# Substitutions in a minibinder against germin-like protein 8-11

The target is germin-like protein 8-11 from Salvia hispanica.

Target sequence: MAGLNRPGPFNPYGVTFSLASVATTPGFNTQGQTSLYAELAPYGIFPPHIHPRASEIIYVIEGSVEVGFVTTFPDYKYYSKVIKRGDVFLFPVGLVHTVRNVDRGKSVTLSSLNSQNPGIVFLPDSLYAAKPPINSSYLARASKLDENTVKDLQTKMWFA

Starting minibinder sequence: GGFALDASDPAVVAQVDQMAKDPQLAQMFFNLFPVVVKDPDHMKKWAPMLREYAKKSPAFRRMLETQLKKEKNPQVRALLREALAKR

Folding the sequences together gives this model.
């Protein structure tokens, strides 16, 4: 992609990404904004996550992705849609959102976020990779899991 | 909420209208345009879509007009002019 840095190899979730910069995208207004270029392998996923300080518009350069977000308590309604090459989708600020490749090949996306520091909280990582660890009995009760299952999850490598 | 671009869906038109009234969302939308204009197939998809939304949402038309006044990228300017053209 002209004006975008090529990211590194796919991670175990089938994702690789990089920040797009004003130096590589002429005419792009970056004041107060962040751009994220991503590639998803077939069946690649971004795990459910939040940008606490930004909304996000995602644009499909190539392929097709299923995108969605979950509304707040009490409804927790999941809105999702498959979008394809040339489509955009808006993720409201602070909501849990989901992205997965549904194409037979690679999908390529570009996102614009309305903060230079949007933050990111991957939900599984925040629960199971926190340091120091969240009490496993507490998480087991909260998640309706066996405590041994939680302890096992706390030993795994997660997205970040 | 979120939307995929479909000017024939009144609910999507309403969401696009709301986006057009929010300067931060409008700026996020325009941040995509330099990439869009580098792909002729995406340009072909976007030009008629922008025109249809400009017909259906006065706020969206005004958003495009405002951007055109300050836009410096020649390819983005061309896309905006085509979307705003009356014929």
């Amino acid at each position: 992609m002209a004006g975008l840095n090529r990211p590194g190899p796919f991670n175990p979730y089938g994702v690789t990404f990089s920040l797009a910069s004003v130096a590589t995208t002429p005419g792009f207004n970056t004041q107060g904004q962040t751009s994220l270029y991503a590639e998803l392998a077939p069946y690649g996923i971004f795990p459910p996550h939040i940008h606490p300080r930004a909304s996000e518009i995602i644009y499909v350069i190539e392929g097709s992705v299923e995108v969605g977000f979950v509304t707040t308590f009490p409804d927790y309604k999941y809105y999702s849609k498959v979008i394809k090459r040339g489509d955009v989708f808006l993720f409201p600020v602070g909501l849990v959102h989901t992205v997965r490749n549904v194409d037979r090949g690679k999908s390529v996306t570009l996102s614009s976020l309305n903060s230079q520091n949007p933050g990111i909280v991957f939900l599984p990582d925040s629960l199971y990779a926190a340091k120091p660890p969240i009490n496993s009995s507490y998480l087991a009760r909260a998640s309706k899991l066996d405590e041994n299952t939680v302890k096992d999850l706390q030993t795994k490598m997660w997205f970040a | 909420g979120g939307f995929a671009l479909d000017a024939s869906d009144p609910a999507v038109v309403a969401q696009v209208d709301q986006m057009a009234k929010d300067p931060q969302l409008a700026q996020m939308f325009f941040n995509l345009f330099p990439v869009v204009v580098k792909d002729p197939d995406h340009m072909k998809k976007w030009a008629p879509m922008l025109r249809e939304y400009a017909k259906k949402s006065p706020a969206f038309r005004r958003m495009l007009e405002t951007q055109l006044k300050k836009e410096k990228n020649p390819q983005v300017r061309a896309l905006l002019r085509e979307a705003l053209a009356k014929r």

All structures and binding effects described here are computational predictions, with no experimental measurement behind them.

## Step 1: K38F

The predicted binding of the K38F variant parallels that of the baseline, which is the best design so far and here the starting sequence. Position 38, in the binder's second helix, makes no lasting contact with the target as either lysine or phenylalanine. The aromatic ring apparently finds no surface to bury, and the substitution is not kept.

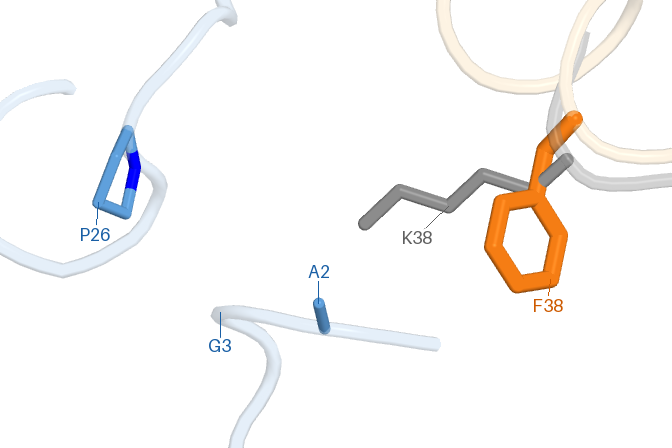
K38F beside target A2, G3 and P26, with the old side chain in gray, the new one in orange and target residues in blue. The close-ups each come from a single predicted structure, whose polar contacts are dashed; the text goes by what most predictions agree on, which may be fewer bonds.

## Step 2: A4G

With A4G, predicted affinity is maintained. In the binder's N-terminal loop, A4 rests against target K81, whereas glycine only grazes K81 and V88. The lost methyl group seems to contribute little, and the baseline stands.

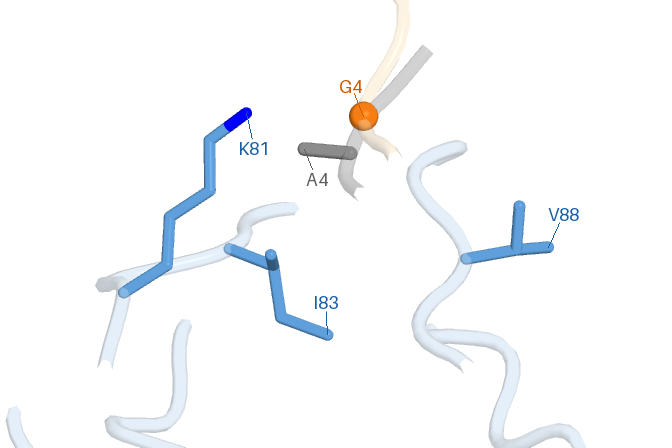
A4G with target K81, I83 and V88.

## Step 3: M28Q/P34L

According to the prediction, M28Q/P34L makes the binder worse at holding the target, and the pair is discarded. Binder M28, in helix 2, lies across target S55, E56, I57, S112, L113 and N114. Glutamine stays on most of this patch but gives up S55 and E56, while binder N31 loses its hydrogen bond to target S112. Further along the helix, leucine at 34 keeps the proline's contact with target F28 and exchanges T25 for G27. Burying a polar amide beside I57 may be costly, although either substitution could be responsible.

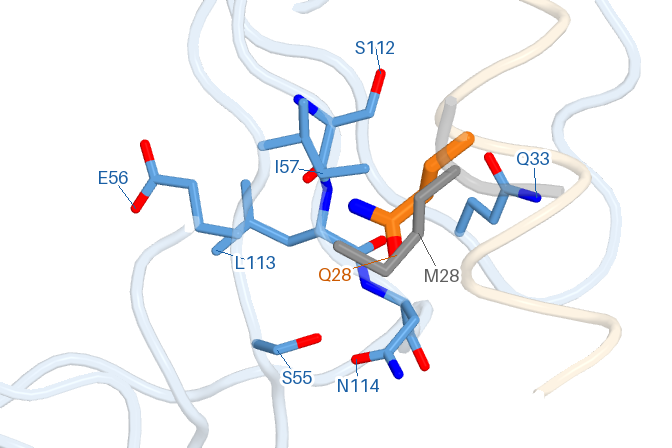
M28Q with target Q33, S55, E56, I57, S112, L113 and N114.

## Step 4: F29H/H42N

F29H/H42N is expected to weaken binding greatly and is not adopted. In the baseline, F29 in helix 2 just brushes target I57. H42, in helix 3, hydrogen-bonds to target Y59 and the backbone of I61 and also lies against R85 and G86. The variant cannot be placed reliably on the target, so its contacts are unknown. The shorter asparagine plausibly fails to reproduce the histidine's network, though a more polar residue at 29 could also disturb the binder's core.

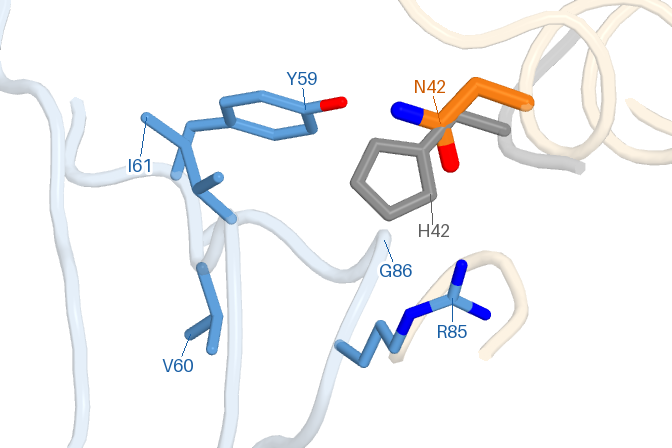
H42N with target Y59, V60, I61, R85 and G86, the variant being laid onto the earlier design's pose.

## Step 5: V36P/K45Y

The V36P/K45Y variant underperforms the baseline in predicted binding and is set aside. Binder V36 normally sits against target Y59, and K45, in helix 3, forms a salt bridge with target D87 and a hydrogen bond to the R85 backbone. No dependable bound structure emerges, but chemistry suggests a liability in each substitution: proline can distort helix 2, and tyrosine lacks the positive charge that pairs with D87.

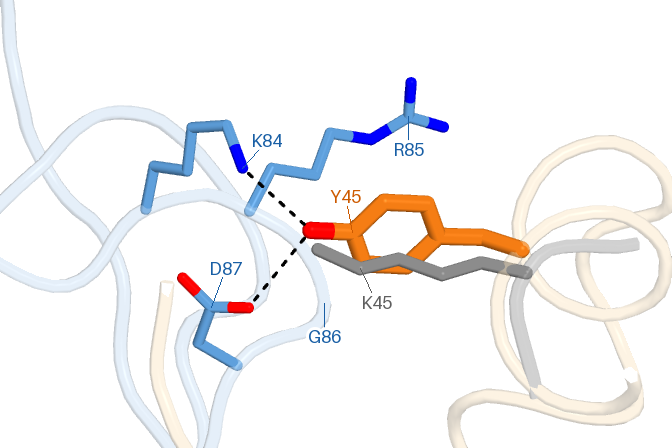
K45Y with target K84, R85, G86 and D87.

## Step 6: M28F/V35I

With M28F/V35I, predicted affinity worsens, and the baseline is retained. Both substitutions enlarge helix 2 side chains that already meet the target, M28 around I57 and S112, and V35 at I61 and L110. A rigid ring or an extra methyl group may crowd these sites, but the variant's binding geometry is too uncertain to show whether either does.

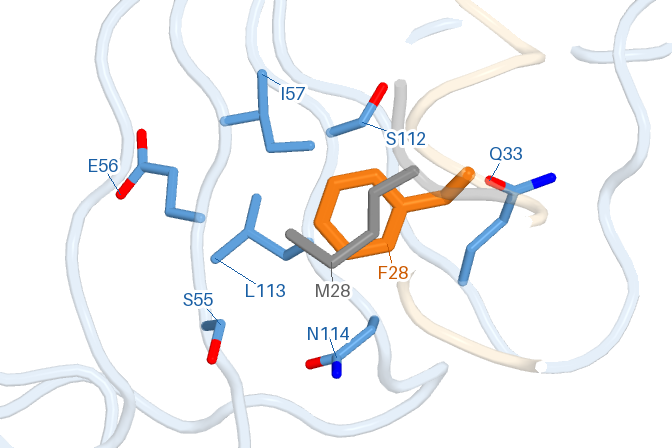
M28F with target Q33, S55, E56, I57, S112, L113 and N114.

## Step 7: L25M

According to the prediction, L25M makes the binder better at holding the target, and this variant becomes the baseline. The helix 2 leucine only skims target S55, I57 and L90, whereas methionine settles against S55 and L90. Binder F29 also closes onto target I57, although binder N31 loses touch with target F28. The longer, unbranched side chain probably reaches a surface that leucine cannot cover well, and here the gain belongs to a single substitution.

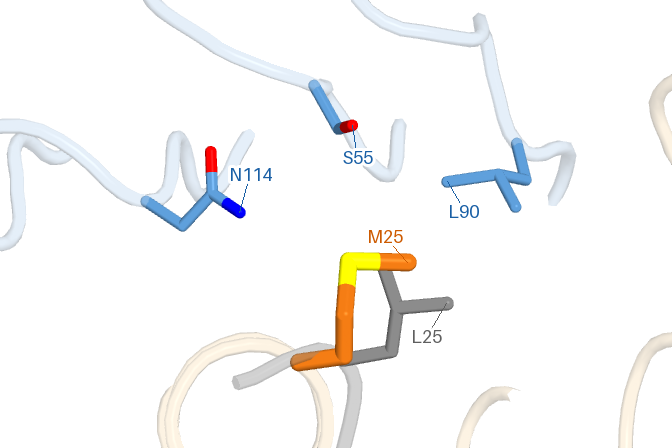
L25M with target S55, L90 and N114.

## Step 8: F3L/V35I

F3L/V35I is expected to weaken binding severely and is dropped. Binder F3 lies loosely near target F89 and L90; leucine moves onto V88, and the surrounding loop makes new contacts along that strand. Isoleucine at 35 keeps target M1 and gains F28 but leaves Y59, I61 and L110, while binder M28 loses its backbone hydrogen bond to target S112. Helix 2 thus appears displaced from the target's strands. V35I is also present in step 6, which makes it suspect, but it is not tested alone.

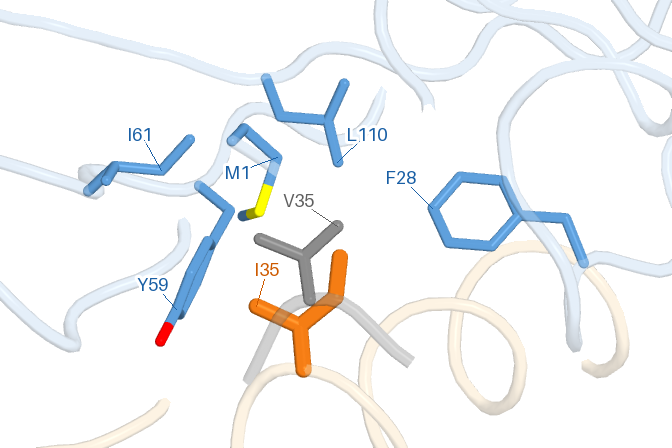
V35I with target M1, F28, Y59, I61 and L110.

## Step 9: G1S/M28A

The G1S/M28A variant outperforms the baseline in predicted binding and replaces it. At the binder's N-terminus, serine is as marginal to target F69 and Y79 as glycine. Alanine at 28 relinquishes much of the methionine's footprint but stays against target S112 and N114, and its backbone now hydrogen-bonds to Q33 as well as S112. Binder M25 shifts from target L90 onto I57 and N114, occupying part of the vacated surface. A small residue at 28 may let the helix sit closer, which would also fit the losses with glutamine and phenylalanine, although none of these substitutions is isolated.

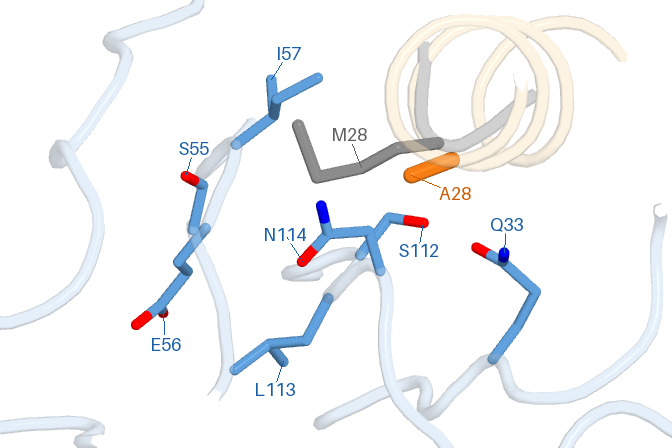
M28A with target Q33, S55, E56, I57, S112, L113 and N114.

## Step 10: Q27L/M49Q

With Q27L/M49Q, predicted affinity is essentially unchanged, and neither substitution is carried forward. Leucine at 27, in helix 2, leans on target Q33 just as glutamine does, so the amide seems dispensable. Position 49, in helix 3, has no persistent contact with the target as either residue.

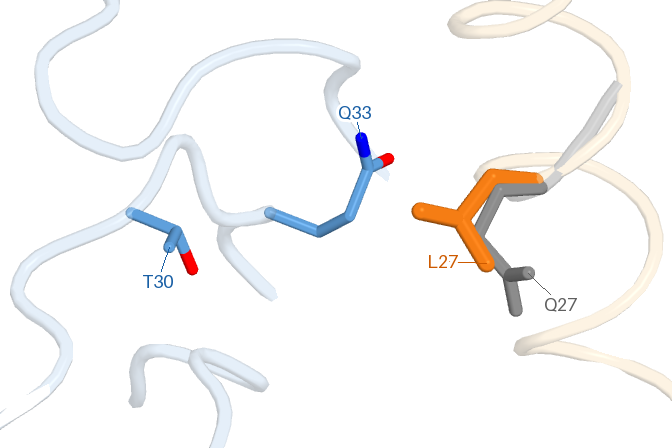
Q27L with target T30 and Q33.

## Step 11: M19S/L32K

According to the prediction, M19S/L32K makes the binder much worse at holding the target, so the baseline stays. M19, in helix 1, has only a glancing contact with target I57, but L32, in helix 2, nestles among I57, Y59, L110 and S112. The variant has no trustworthy bound arrangement. Burying a lysine charge in this largely nonpolar site is a likely cause, though serine at 19 might also loosen the binder's fold.

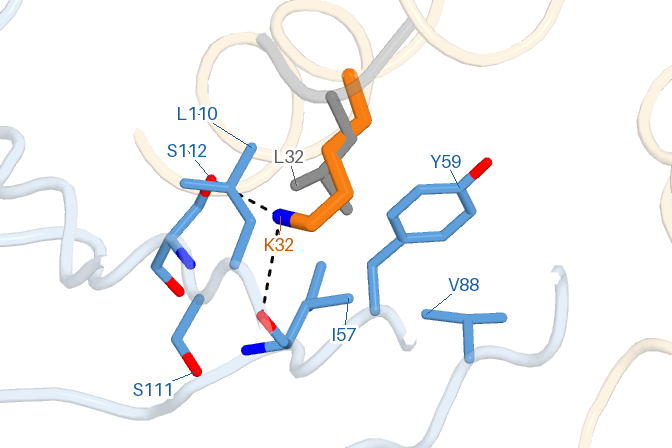
L32K with target I57, Y59, V88, L110, S111 and S112.

## Step 12: A4S

A4S is expected to leave binding about as it is and is not kept. The serine replaces alanine's nonpolar contact with a hydrogen bond to target K81. At the edge of the interface, such a bond probably only substitutes for one with water, and, as with glycine, the position appears tolerant.

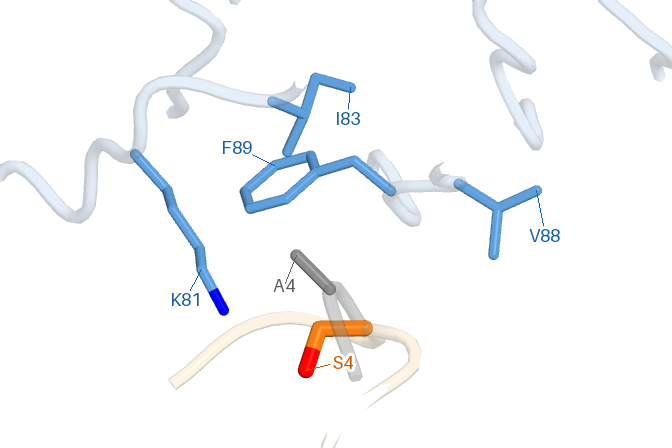
A4S with target K81, I83, V88 and F89.

## Step 13: F3W/A4R

In predicted binding, the F3W/A4R variant is on a par with the baseline, which remains in place. Tryptophan retains the phenylalanine's contacts with target V88 and L90 but not F89. Arginine brings a positive charge close to target K81, and binder D41 loses its salt bridge to target R85. These changes look unfavorable, and the contacts do not explain why they cost so little.

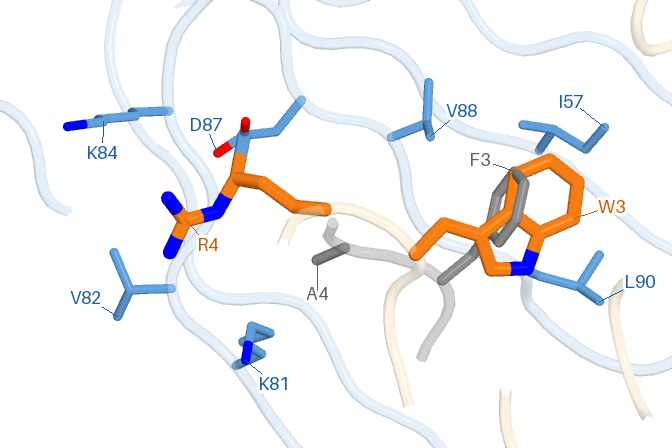
F3W and A4R with target I57, K81, V82, K84, D87, V88 and L90.

## Step 14: L32S/D39L

With L32S/D39L, predicted affinity falls sharply, and the pair is abandoned. Serine removes most of the nonpolar bulk that binder L32 places among target I57, Y59 and L110. Leucine at 39, in the loop between helices 2 and 3, cannot form the aspartate's salt bridge with target R85. The complex is too poorly defined to reveal new contacts, but the parallel with step 11 suggests that position 32 needs a hydrophobic side chain.

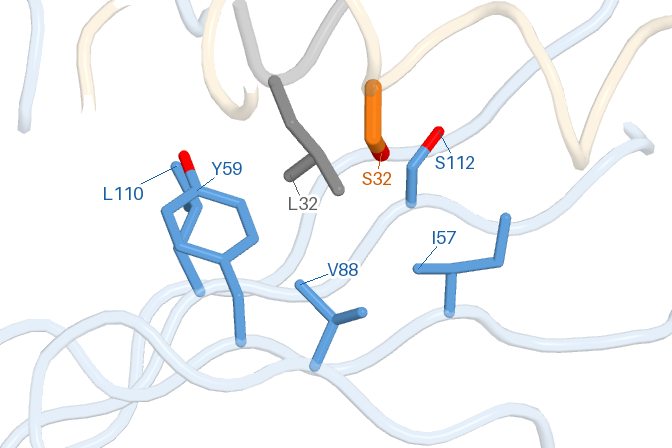
L32S with target I57, Y59, V88, L110 and S112.

## Step 15: V36W

According to the prediction, V36W leaves the binder far less able to hold the target, and valine is retained. Tryptophan still meets target Y59, but binder V35 loses target I61, and binder F3 loses target V88 and L90. New contacts made by binder L5, Q27 and N31 evidently do not compensate. The indole is probably too large for this site and pushes neighboring parts of the binder out of position.

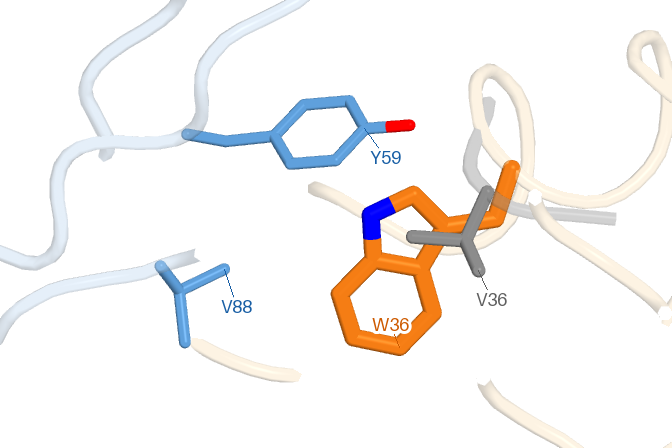
V36W with target Y59 and V88.

## Step 16: F3A/D39I

F3A/D39I is expected to improve binding and becomes the new baseline. Alanine keeps only target F89 from the phenylalanine's contacts, while binder L5 takes over at target V88. Isoleucine at 39 gives up the salt bridge with target R85 and lies at the fringe of M1, Y59, I61 and R85, but binder D41 still pairs with that arginine. The contacts do not clearly account for the gain, which cannot be assigned to either substitution. The tolerated loss of D39 does strengthen the case against L32S in step 14.

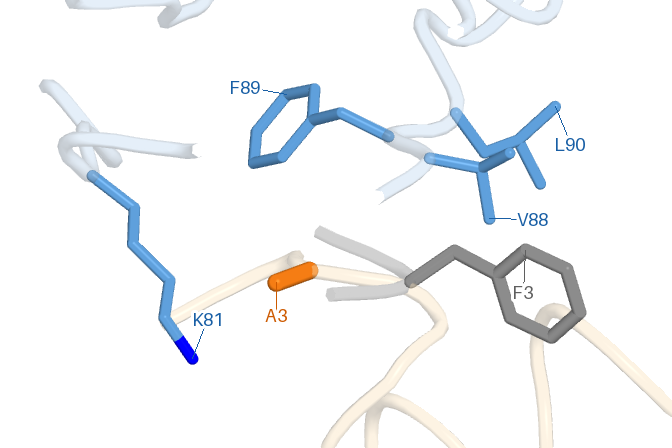
F3A with target K81, V88, F89 and L90.

## The final design

The best design overall is G1S/F3A/L25M/M28A/D39I, which has a confidently modelled interface and is predicted to bind far better than the starting minibinder.

Final sequence: SGAALDASDPAVVAQVDQMAKDPQMAQAFFNLFPVVVKIPDHMKKWAPMLREYAKKSPAFRRMLETQLKKEKNPQVRALLREALAKR

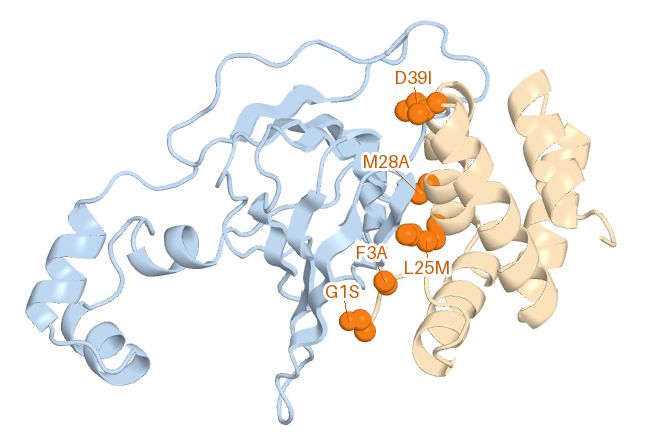
The whole final complex, with the target in pale blue, the binder in pale orange and side chains that differ from the start as orange spheres.

## What the target asks of a binder

The predictions favor closely fitted nonpolar side chains from helix 2 against the strand surface formed by target I57, Y59, I61 and L110: leucine at binder position 32 and compact valines at 35 and 36. Methionine at 25, the only isolated gain, reaches toward target S55 and works well alongside alanine at 28, whose backbone bonds to target Q33 and S112.

From helix 3, the modelled interface favors polar complementarity. Binder H42 hydrogen-bonds to target Y59, acidic D41 pairs with target R85, and basic K45 pairs with target D87. Binder W46, which is never varied, covers target Y59 and V88.

Binder positions 4, 27, 38 and 49 appear permissive, and neither an aromatic residue at 3 nor an acid at 39 is required. The clearest feature to avoid is a bulky side chain at 36. On the evidence of paired substitutions, the predictions also disfavor polar or charged residues at 32, glutamine or phenylalanine at 28, isoleucine at 35, proline at 36 and the loss of H42 or K45.